Scientist: The target is thioredoxin from Metakinetoplastina, a small redox protein, and the binder is an antibody Fv.

The target sequence is: MSVVDVYSVEQFRNIMSEDILTVAWFTAVWCGPCKTIERPMEKIAYEFPTVKFAKVDADNNSEIVSKCRVLQLPTFIIARSGKMLGHVIGANPGMLRQKLRDIIKDN

The starting design is: VH: EVQLVESGAEVKKPGSSVKVSCKASGDSFSKHPYSWVRQAPGQGLEWMGGILLIRDTTNYAQKFQGRVTITADESTSTAYMELSSLRSEDTAVYYCARDDGDDIFSFDDGEPVIVWGQGTTVTVSS VL: QSALTQPASVSGSLGQSVTISCTGSSSVVRRPVLMSWYQQHPGKAPNLMIYDTKRASGVSNRFSGSKSGNTASLTISGLQAEDEADYYCSSRVLNLGEVFGGGTKLTVL

The two are predicted to dock like this:
């Protein structure tokens, strides 16, 4: 499973600019819905081993949250090579799975 | 530089509704968050809600939940705020504001920018 | 619900420094993600001064912001007559939106 914890804006920009399909996973320890999707996210990471997951703790990454225009948790932003390809708002792992399939198919 | 131009002043009776518009100049309307903030005479600033089209997200302050509707029309680059069931205490100046700062994929670490409309005075009187 | 707490007024003499504090209550609301400062002159729209801890575009370096925990501070050095205004802090709270403090009237003596 390729999950990296994010701790700086520069690191985040580098990760999202790579030629690797990446999901930025915005979360927080106080977020109830975020907790409900932890196990579903493990399954998705296993189903999509070529996809990189960047975990962004909102309490520690306020600038990233602001610059990514994240207003709710959880939020998932899908990017590759510095281009935003899609997003999922809320605890909706089925939608995330479907968006990843669609993006990979259109490749 | 983006400019936000709000609709003109309005005088309303209690129980009615008002819809204030906020037209943005420039491009990229859908990528920027828009907020509505009001200020009653002699009082402080009060956030009412906001909209961000690229995230399909509309938020409302709990105080206004059920009375406020915030929408946007991308084709005319215009945000709207409608407040229903007006009361005299809704007399205020209504501002729109837009976060015009850089997004995460900008390699320029630009200075923060929030642009405000000129304000729309709404007076509620019987 | 608890709001952001600012002093109602502060004052300082020309050329001196003042600091305005803004503290968020955590009794109902989770830790704020981003805190900002606005200046408002009478009859005018608010103007962004500090976004989190960064100075906004066009704002004099006499204005600086800092943050520690749930408390943000705006410091104005070298006070000038035009700094006399109302100052508001605000905070973005994820899933709940934004809140403003009650405002602080700055008087320049």
């Amino acid at each position: 499973m390729s999950v990296v914890d994010v701790y700086s804006v520069e690191q985040f920009r580098n990760i999202m600019s790579e030629d690797i399909l990446t999901v930025a996973w915005f979360t927080a320890v106080w977020c109830g819905p975020c907790k409900t999707i932890e196990r579903p996210m493990e399954k998705i990471a296993y189903e999509f081993p070529t996809v990189k997951f960047a975990k962004v703790d909102a309490d520690n990454n306020s600038e990233i949250v602001s610059k990514c225009r994240v207003l709710q948790l959880p939020t998932f932003i899908i990017a590759r090579s510095g281009k935003m390809l899609g997003h999922v708002i809320g605890a909706n792992p089925g939608m995330l799975r479907q968006k990843l399939r669609d993006i990979i198919k259109d490749n | 530089e983006v400019q936000l131009v709000e609709s003109g002043a309005e005088v309303k009776k209690p129980g009615s509704s008002v819809k204030v518009s906020c037209k943005a100049s420039g491009d990229s309307f859908s990528k920027h968050p828009y907020s509505w903030v009001r200020q009653a005479p002699g009082q402080g600033l009060e956030w009412m809600g906001g909209i961000l089209l690229i995230r399909d997200t509309t938020n409302y302050a709990q105080k206004f939940q059920g009375r406020v509707t915030i929408t946007a029309d991308e084709s005319t680059s215009t945000a709207y705020m409608e407040l229903s069931s007006l009361r005299s205490e809704d007399t205020a100046v209504y501002y729109c504001a837009r976060d015009d700062g850089d997004d995460i994929f900008s390699f320029d670490d630009g200075e923060p920018v929030i642009v405000w409309g000129q304000g729309t005075t709404v007076t509620v009187s019987s | 619900q608890s709001a952001l707490t600012q002093p109602a007024s502060v004052s300082g003499s020309l050329g001196q420094s003042v600091t305005i504090s803004c503290t968020g209550s955590s009794s109902v609301v989770r830790r704020p993600v981003l805190m900002s400062w606005y200046q408002q002159h009478p009859g005018k729209a608010p103007n962004l001064m500090i976004y989190d801890t960064k100075r906004a575009s066009g704002v004099s370096n006499r204005f600086s912001g800092s943050k520690s925990g749930n408390t943000a501070s705006l410091t104005i050095s070298g006070l000038q007559a035009e700094d006399e205004a109302d100052y508001y802090c605000s905070s973005r709270v994820l899933n709940l939106g934004e809140v403003f403090g009650g405002g602080t009237k700055l008087t320049v003596l």

Where does the antibody sit?

Colleague: It covers the target loop from R69 to L73, the helix leading into it, another helix bearing R13 and M16, and strand residues including M84 and H87. Every structure and outcome here is a computer prediction, with nothing measured. Antibody residues carry VH or VL, and target residues have no prefix. Numbering runs sequentially along each chain, without an antibody scheme.

Scientist: What does VH F105→I do in CDR-H3?

Colleague: It is predicted to impair binding. The phenylalanine lies against M16 and G82, whereas isoleucine reaches only G82. Nearby, VH F107 gains contact with V9, F12 and K67, but VH I104 loses its backbone hydrogen bond to R13 and its contact with K67. A short, branched side chain probably cannot span this patch as the ring does. The starting design stays.

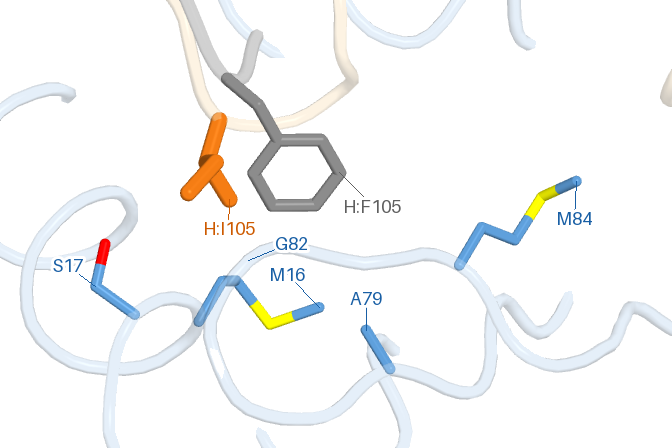
VH F105→I is shown near M16 and G82, with the old side chain gray, the new one orange and target residues blue. Only one of the repeated predictions is pictured each time, with dashes for its possible hydrogen bonds; the text follows the consensus of the predictions, so the two can differ.

Scientist: How about VH R55→L in CDR-H2?

Colleague: That swap is predicted to be neutral, and it is not kept. Arginine hydrogen-bonds to the C68 backbone and rests against I77, M84 and H87. Leucine holds on to only M84 and H87. Elsewhere some contacts go and others appear, including a salt bridge from VH D102 to K67, so gains may offset losses.

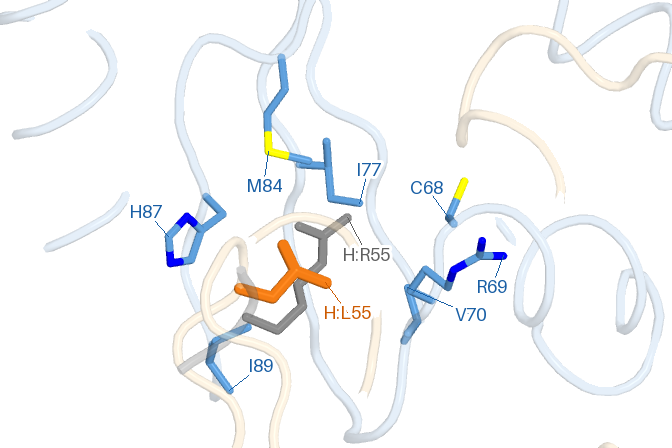
VH R55→L is shown with C68, I77, M84 and H87.

Scientist: And a candidate combining VH I54→L in CDR-H2 with VH F105→M?

Colleague: Predicted affinity is lower, so neither is adopted. VH I54 only grazes H87, while leucine there settles against M84. The methionine touches R13, S17 and G82 but gives up M16, and VH I104 slips off C68. Losing the ring on M16 is again a plausible cost, though the two swaps cannot be separated.

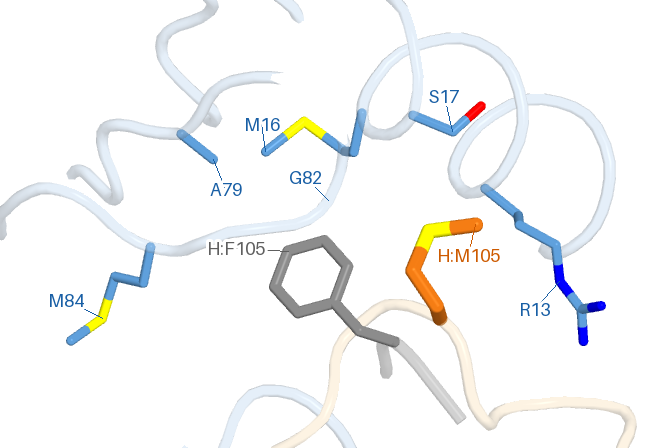
VH F105→M appears beside R13, M16, S17 and G82.

Scientist: What happens with VH G101→M and VH F105→Y, both in CDR-H3?

Colleague: The pair is predicted to be deleterious and is dropped. VH position 101 hydrogen-bonds to R69 through its backbone with either residue. Tyrosine, however, lies against K83 and M84 instead of M16 and G82, and VH I104 loses F12. The added hydroxyl may suit the original patch poorly, or replacing glycine may restrict the loop.

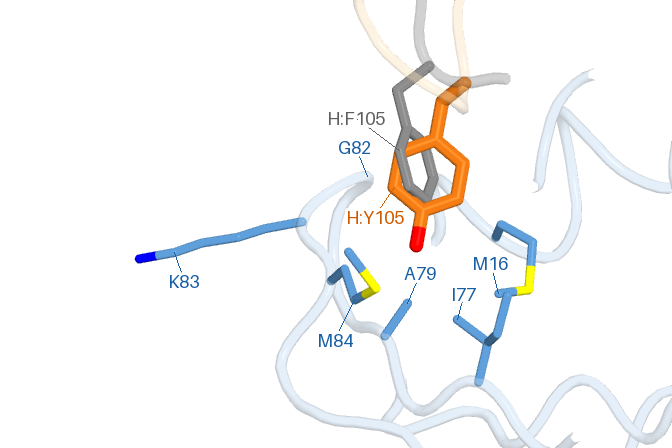
VH F105→Y is drawn with M16, G82, K83 and M84.

Scientist: Suppose the swaps are VH S106→D in CDR-H3 and VL R30→F in CDR-L1.

Colleague: Together they are predicted to impair binding, leaving the starting design in place. The serine's backbone hydrogen-bonds to R13, and the arginine brushes W30. Neither replacement keeps a lasting contact, and VH D99 also loses its backbone hydrogen bond to R69. Aspartate makes no salt bridge with R13, a reminder that opposite charges also need the right geometry.

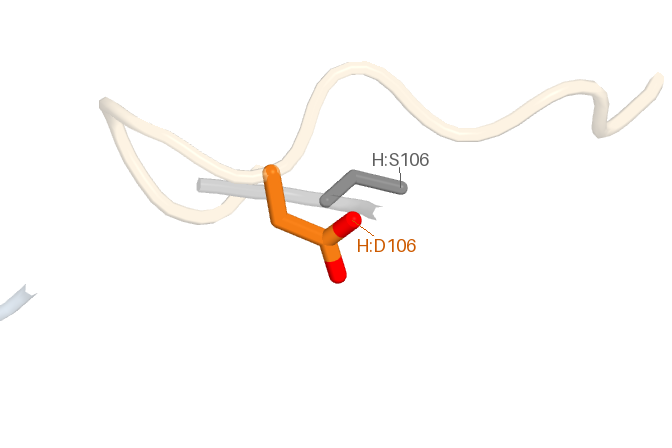
VH S106→D is shown with no target residue near enough to draw.

Scientist: What about VH R55→Y with VH F107→P in CDR-H3?

Colleague: Predicted affinity is higher, and this becomes the best design so far. Tyrosine preserves the hydrogen bond to the C68 backbone and the contacts with M84 and H87, while trading I77 for R69 and I89. VH T57 also reaches I89. VH F107 only skims S17, and proline there has no stable contact. Tyrosine plausibly suits the strand surface by pairing a broad ring with a hydrogen-bonding group, but the proline swap could contribute too.

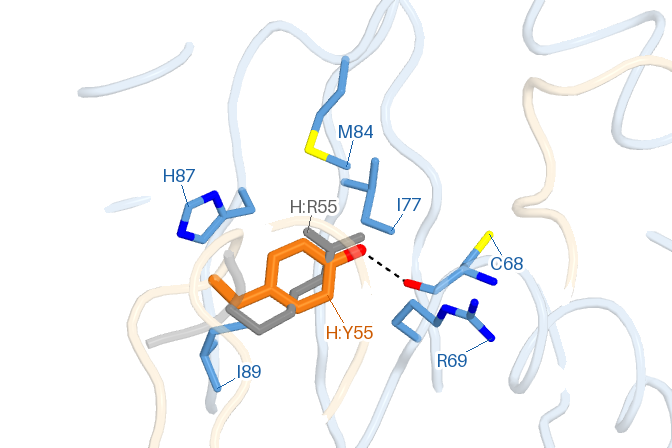
VH R55→Y is shown among C68, R69, M84, H87 and I89.

Scientist: On that design, how do VH K31→W in CDR-H1 and VL N95→Y in CDR-L3 fare?

Colleague: They are predicted to be strongly deleterious, and both are discarded. The lysine scarcely meets R69, whereas tryptophan lies against C68, R69 and M84. In VL, tyrosine retains the backbone-to-backbone hydrogen bond with L71 and the contact with Q72, but loses asparagine's hydrogen bond to the L73 backbone. VH T57 also leaves I89. The lost bond may matter, or either bulky residue may fit badly despite the added contacts.

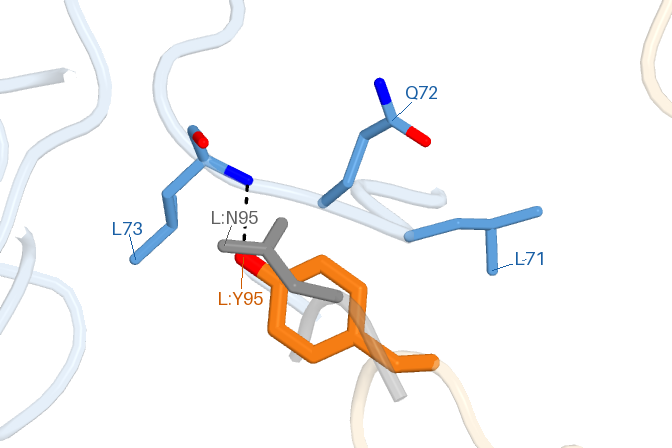
VL N95→Y appears alongside L71, Q72 and L73.

Scientist: What does VL V33→M do in CDR-L1?

Colleague: Predicted affinity is about the same, so valine stays. Both residues touch V65, and methionine exchanges S62 for A58. VL L34 picks up S62, which suggests that the longer side chain mostly redistributes the packing.

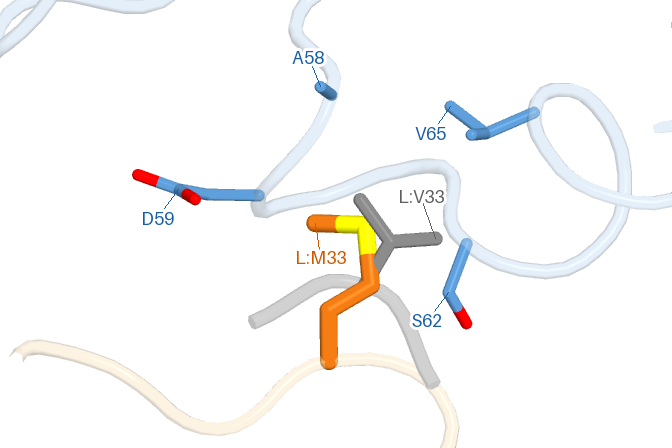
VL V33→M is drawn with A58, S62 and V65.

Scientist: And VH P107→S?

Colleague: It is predicted to be neutral, and proline is retained. Neither residue makes a persistent target contact. The earlier gain therefore seems not to require proline's rigidity, although removing the phenylalanine might still have helped.

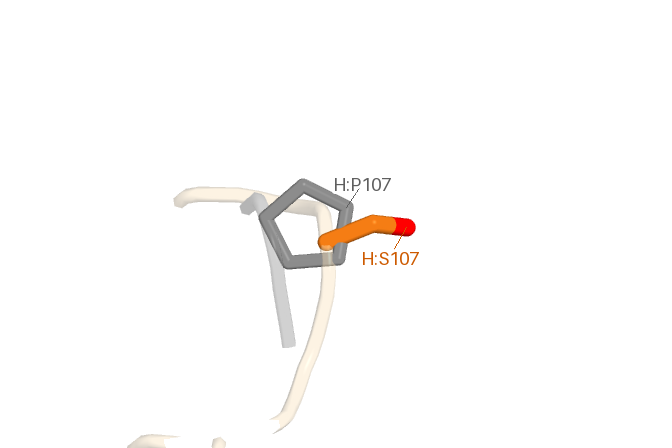
VH P107→S is shown without target residues, as none lies close enough.

Scientist: How does VL L94→F in CDR-L3 turn out?

Colleague: This swap is predicted to improve binding and joins the best design so far. In the preceding design, leucine contacts W30, V70, L71 and L73. Phenylalanine keeps W30 and L73 and exchanges the others for A58 and V65. VL V33 shifts from V65 to L71, and VH Y55 gains a backbone hydrogen bond to H87. As the only swap, it earns the credit, probably because the larger ring better fills this hydrophobic patch.

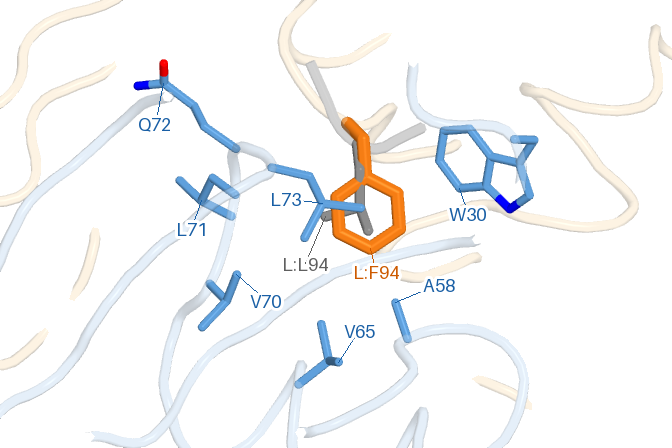
VL L94→F is shown among W30, A58, V65, L71 and L73.

Scientist: What comes of VH D102→S in CDR-H3 together with VL F94→L?

Colleague: Predicted affinity is lower, so neither carries forward. Serine forms a hydrogen bond to K67, which aspartate only grazes. Leucine regains L71 but loses A58, and the hydrogen bonds from VH H32 to R69 and from the VH Y55 backbone to H87 disappear. This fits a preference for phenylalanine at VL position 94, though the serine's own effect is unknown.

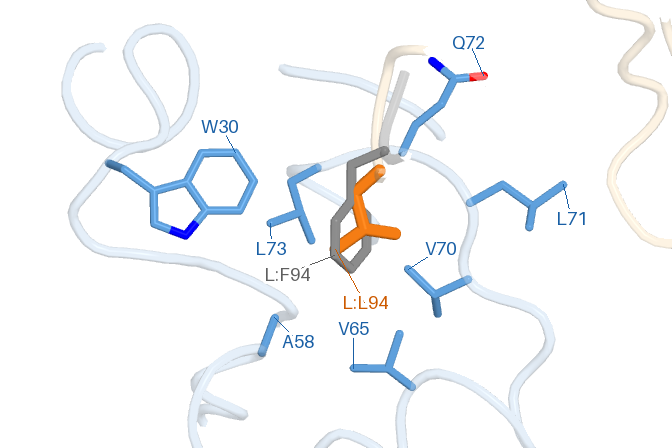
VL F94→L appears with W30, A58, V65, L71 and L73.

Scientist: What about VH H32→Y in CDR-H1 with VH D99→W in CDR-H3?

Colleague: The combination is predicted to be beneficial, and both enter the best design so far. Histidine's hydrogen bond to R69 gives way to a glancing touch from tyrosine. Tryptophan gives up aspartate's salt bridge to R69, but keeps the backbone hydrogen bond and lies against S66 and R69. VH D100 adds a backbone hydrogen bond to R69, and VH D109 no longer sits near the like-charged E63. Arginine can pack well against aromatic rings, which may help offset the lost polar contacts, but neither swap is tested alone.

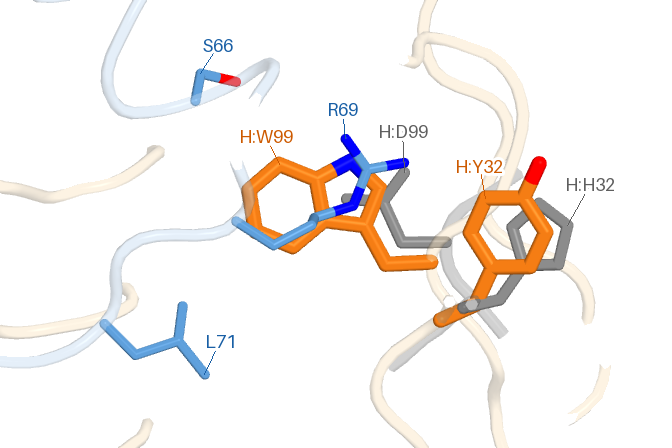
VH D99→W and VH H32→Y are drawn with S66, R69 and L71.

Scientist: What is the effect of VL R31→L in CDR-L1?

Colleague: Predicted affinity is much lower, and arginine stays. It rests against W30, while leucine finds no stable partner. The effects extend to VH, where R69 loses its contact with VH W99, its hydrogen bond with the VH D100 backbone and its salt bridge with VH D102, although other contacts form. Arginine's long, flat-ended, positive side chain suits a tryptophan ring, and may help hold the whole antibody in position.

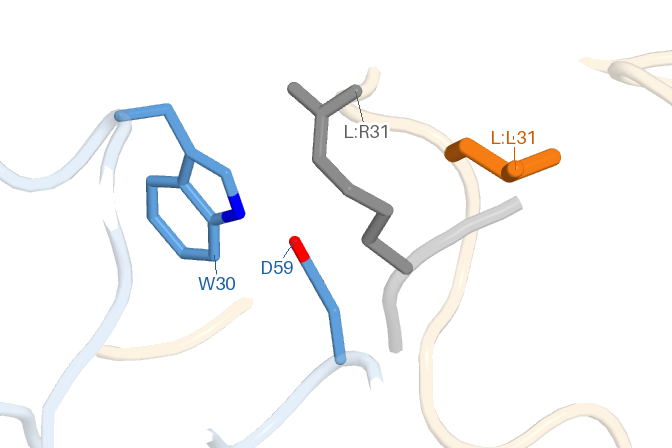
VL R31→L is shown near W30 and D59.

Scientist: And VH W99→A with VH I104→E, both in CDR-H3?

Colleague: That candidate is predicted to impair binding and is set aside. Alanine loses tryptophan's hold on S66 and R69. Isoleucine nestles among F12, R13, K67 and C68, whereas glutamate only skims K67, C68 and R69. Both swaps remove hydrophobic packing, so either could be responsible. The nearby positive charges apparently do not give glutamate a firm place to sit.

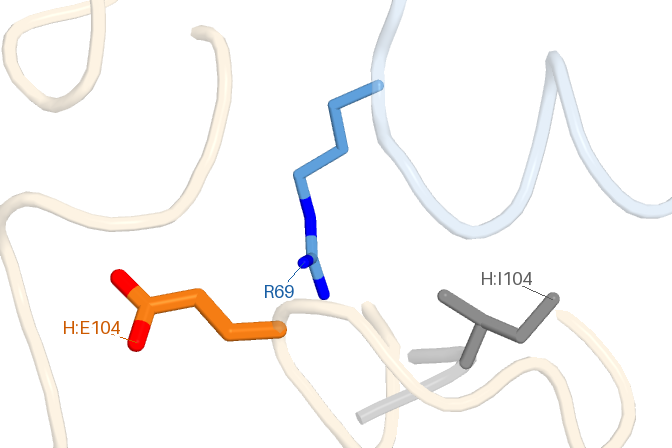
VH I104→E is shown near R69, with the old binder laid onto the new pose.

Scientist: How about VL V93→T in CDR-L3?

Colleague: It is predicted to be deleterious, so valine remains. Either residue only brushes L71, and elsewhere VL R92 gains contact with L71 and VL F94 with Q72. The contacts do not explain this result.

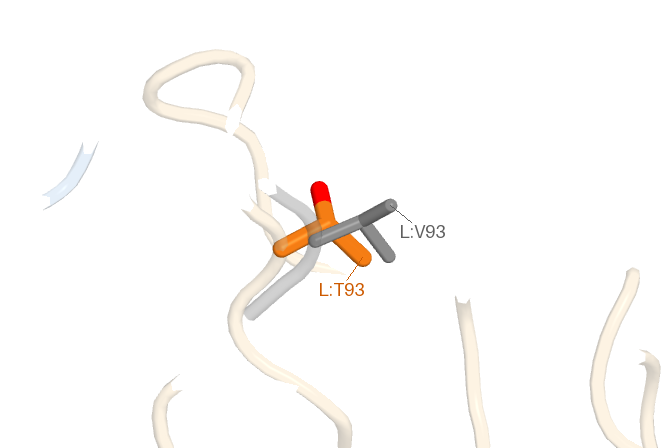
VL V93→T appears with no target residue close enough to include.

Scientist: Which design comes out best overall?

Colleague: The one carrying VH H32→Y, VH R55→Y, VH D99→W, VH F107→P and VL L94→F. Its predicted affinity is much higher than the starting design's, and its interface is modelled with confidence.

Its sequence is: VH: EVQLVESGAEVKKPGSSVKVSCKASGDSFSKYPYSWVRQAPGQGLEWMGGILLIYDTTNYAQKFQGRVTITADESTSTAYMELSSLRSEDTAVYYCARWDGDDIFSPDDGEPVIVWGQGTTVTVSS VL: QSALTQPASVSGSLGQSVTISCTGSSSVVRRPVLMSWYQQHPGKAPNLMIYDTKRASGVSNRFSGSKSGNTASLTISGLQAEDEADYYCSSRVFNLGEVFGGGTKLTVL

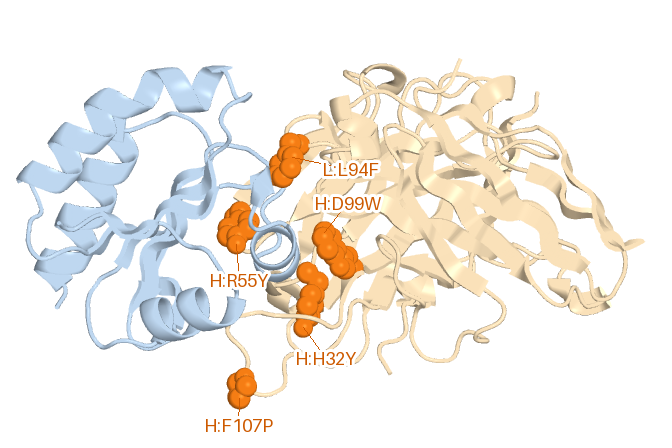
The whole final complex is shown with the target pale blue, the binder pale orange and the side chains that differ from the start as orange spheres.

Scientist: So what does this target want from a binder?

Colleague: The predictions favor aromatic and hydrophobic packing, supported by hydrogen bonds involving the backbone. The clearest evidence comes from single swaps: arginine at VL 31 against W30, phenylalanine at VL 94 against W30, V65 and L73, and phenylalanine at VH 105 against M16 and G82.

Paired swaps suggest the rest less firmly. They favor tyrosine at VH 55 across M84, H87 and I89, tryptophan at VH 99 against S66 and R69, isoleucine at VH 104 beside F12, and asparagine at VL 95 bonding to the L73 backbone. In the best model, VH D102 and VH D109 also supply negative partners for R69, K67 and R13.

VH 107 tolerates serine and VL 33 methionine, without predicted gain. The predictions argue against shrinking the rings at VL 94 and VH 105, putting leucine at VL 31 or threonine at VL 93, and, more tentatively, placing a charge at VH 104 or a bulky ring at VL 95.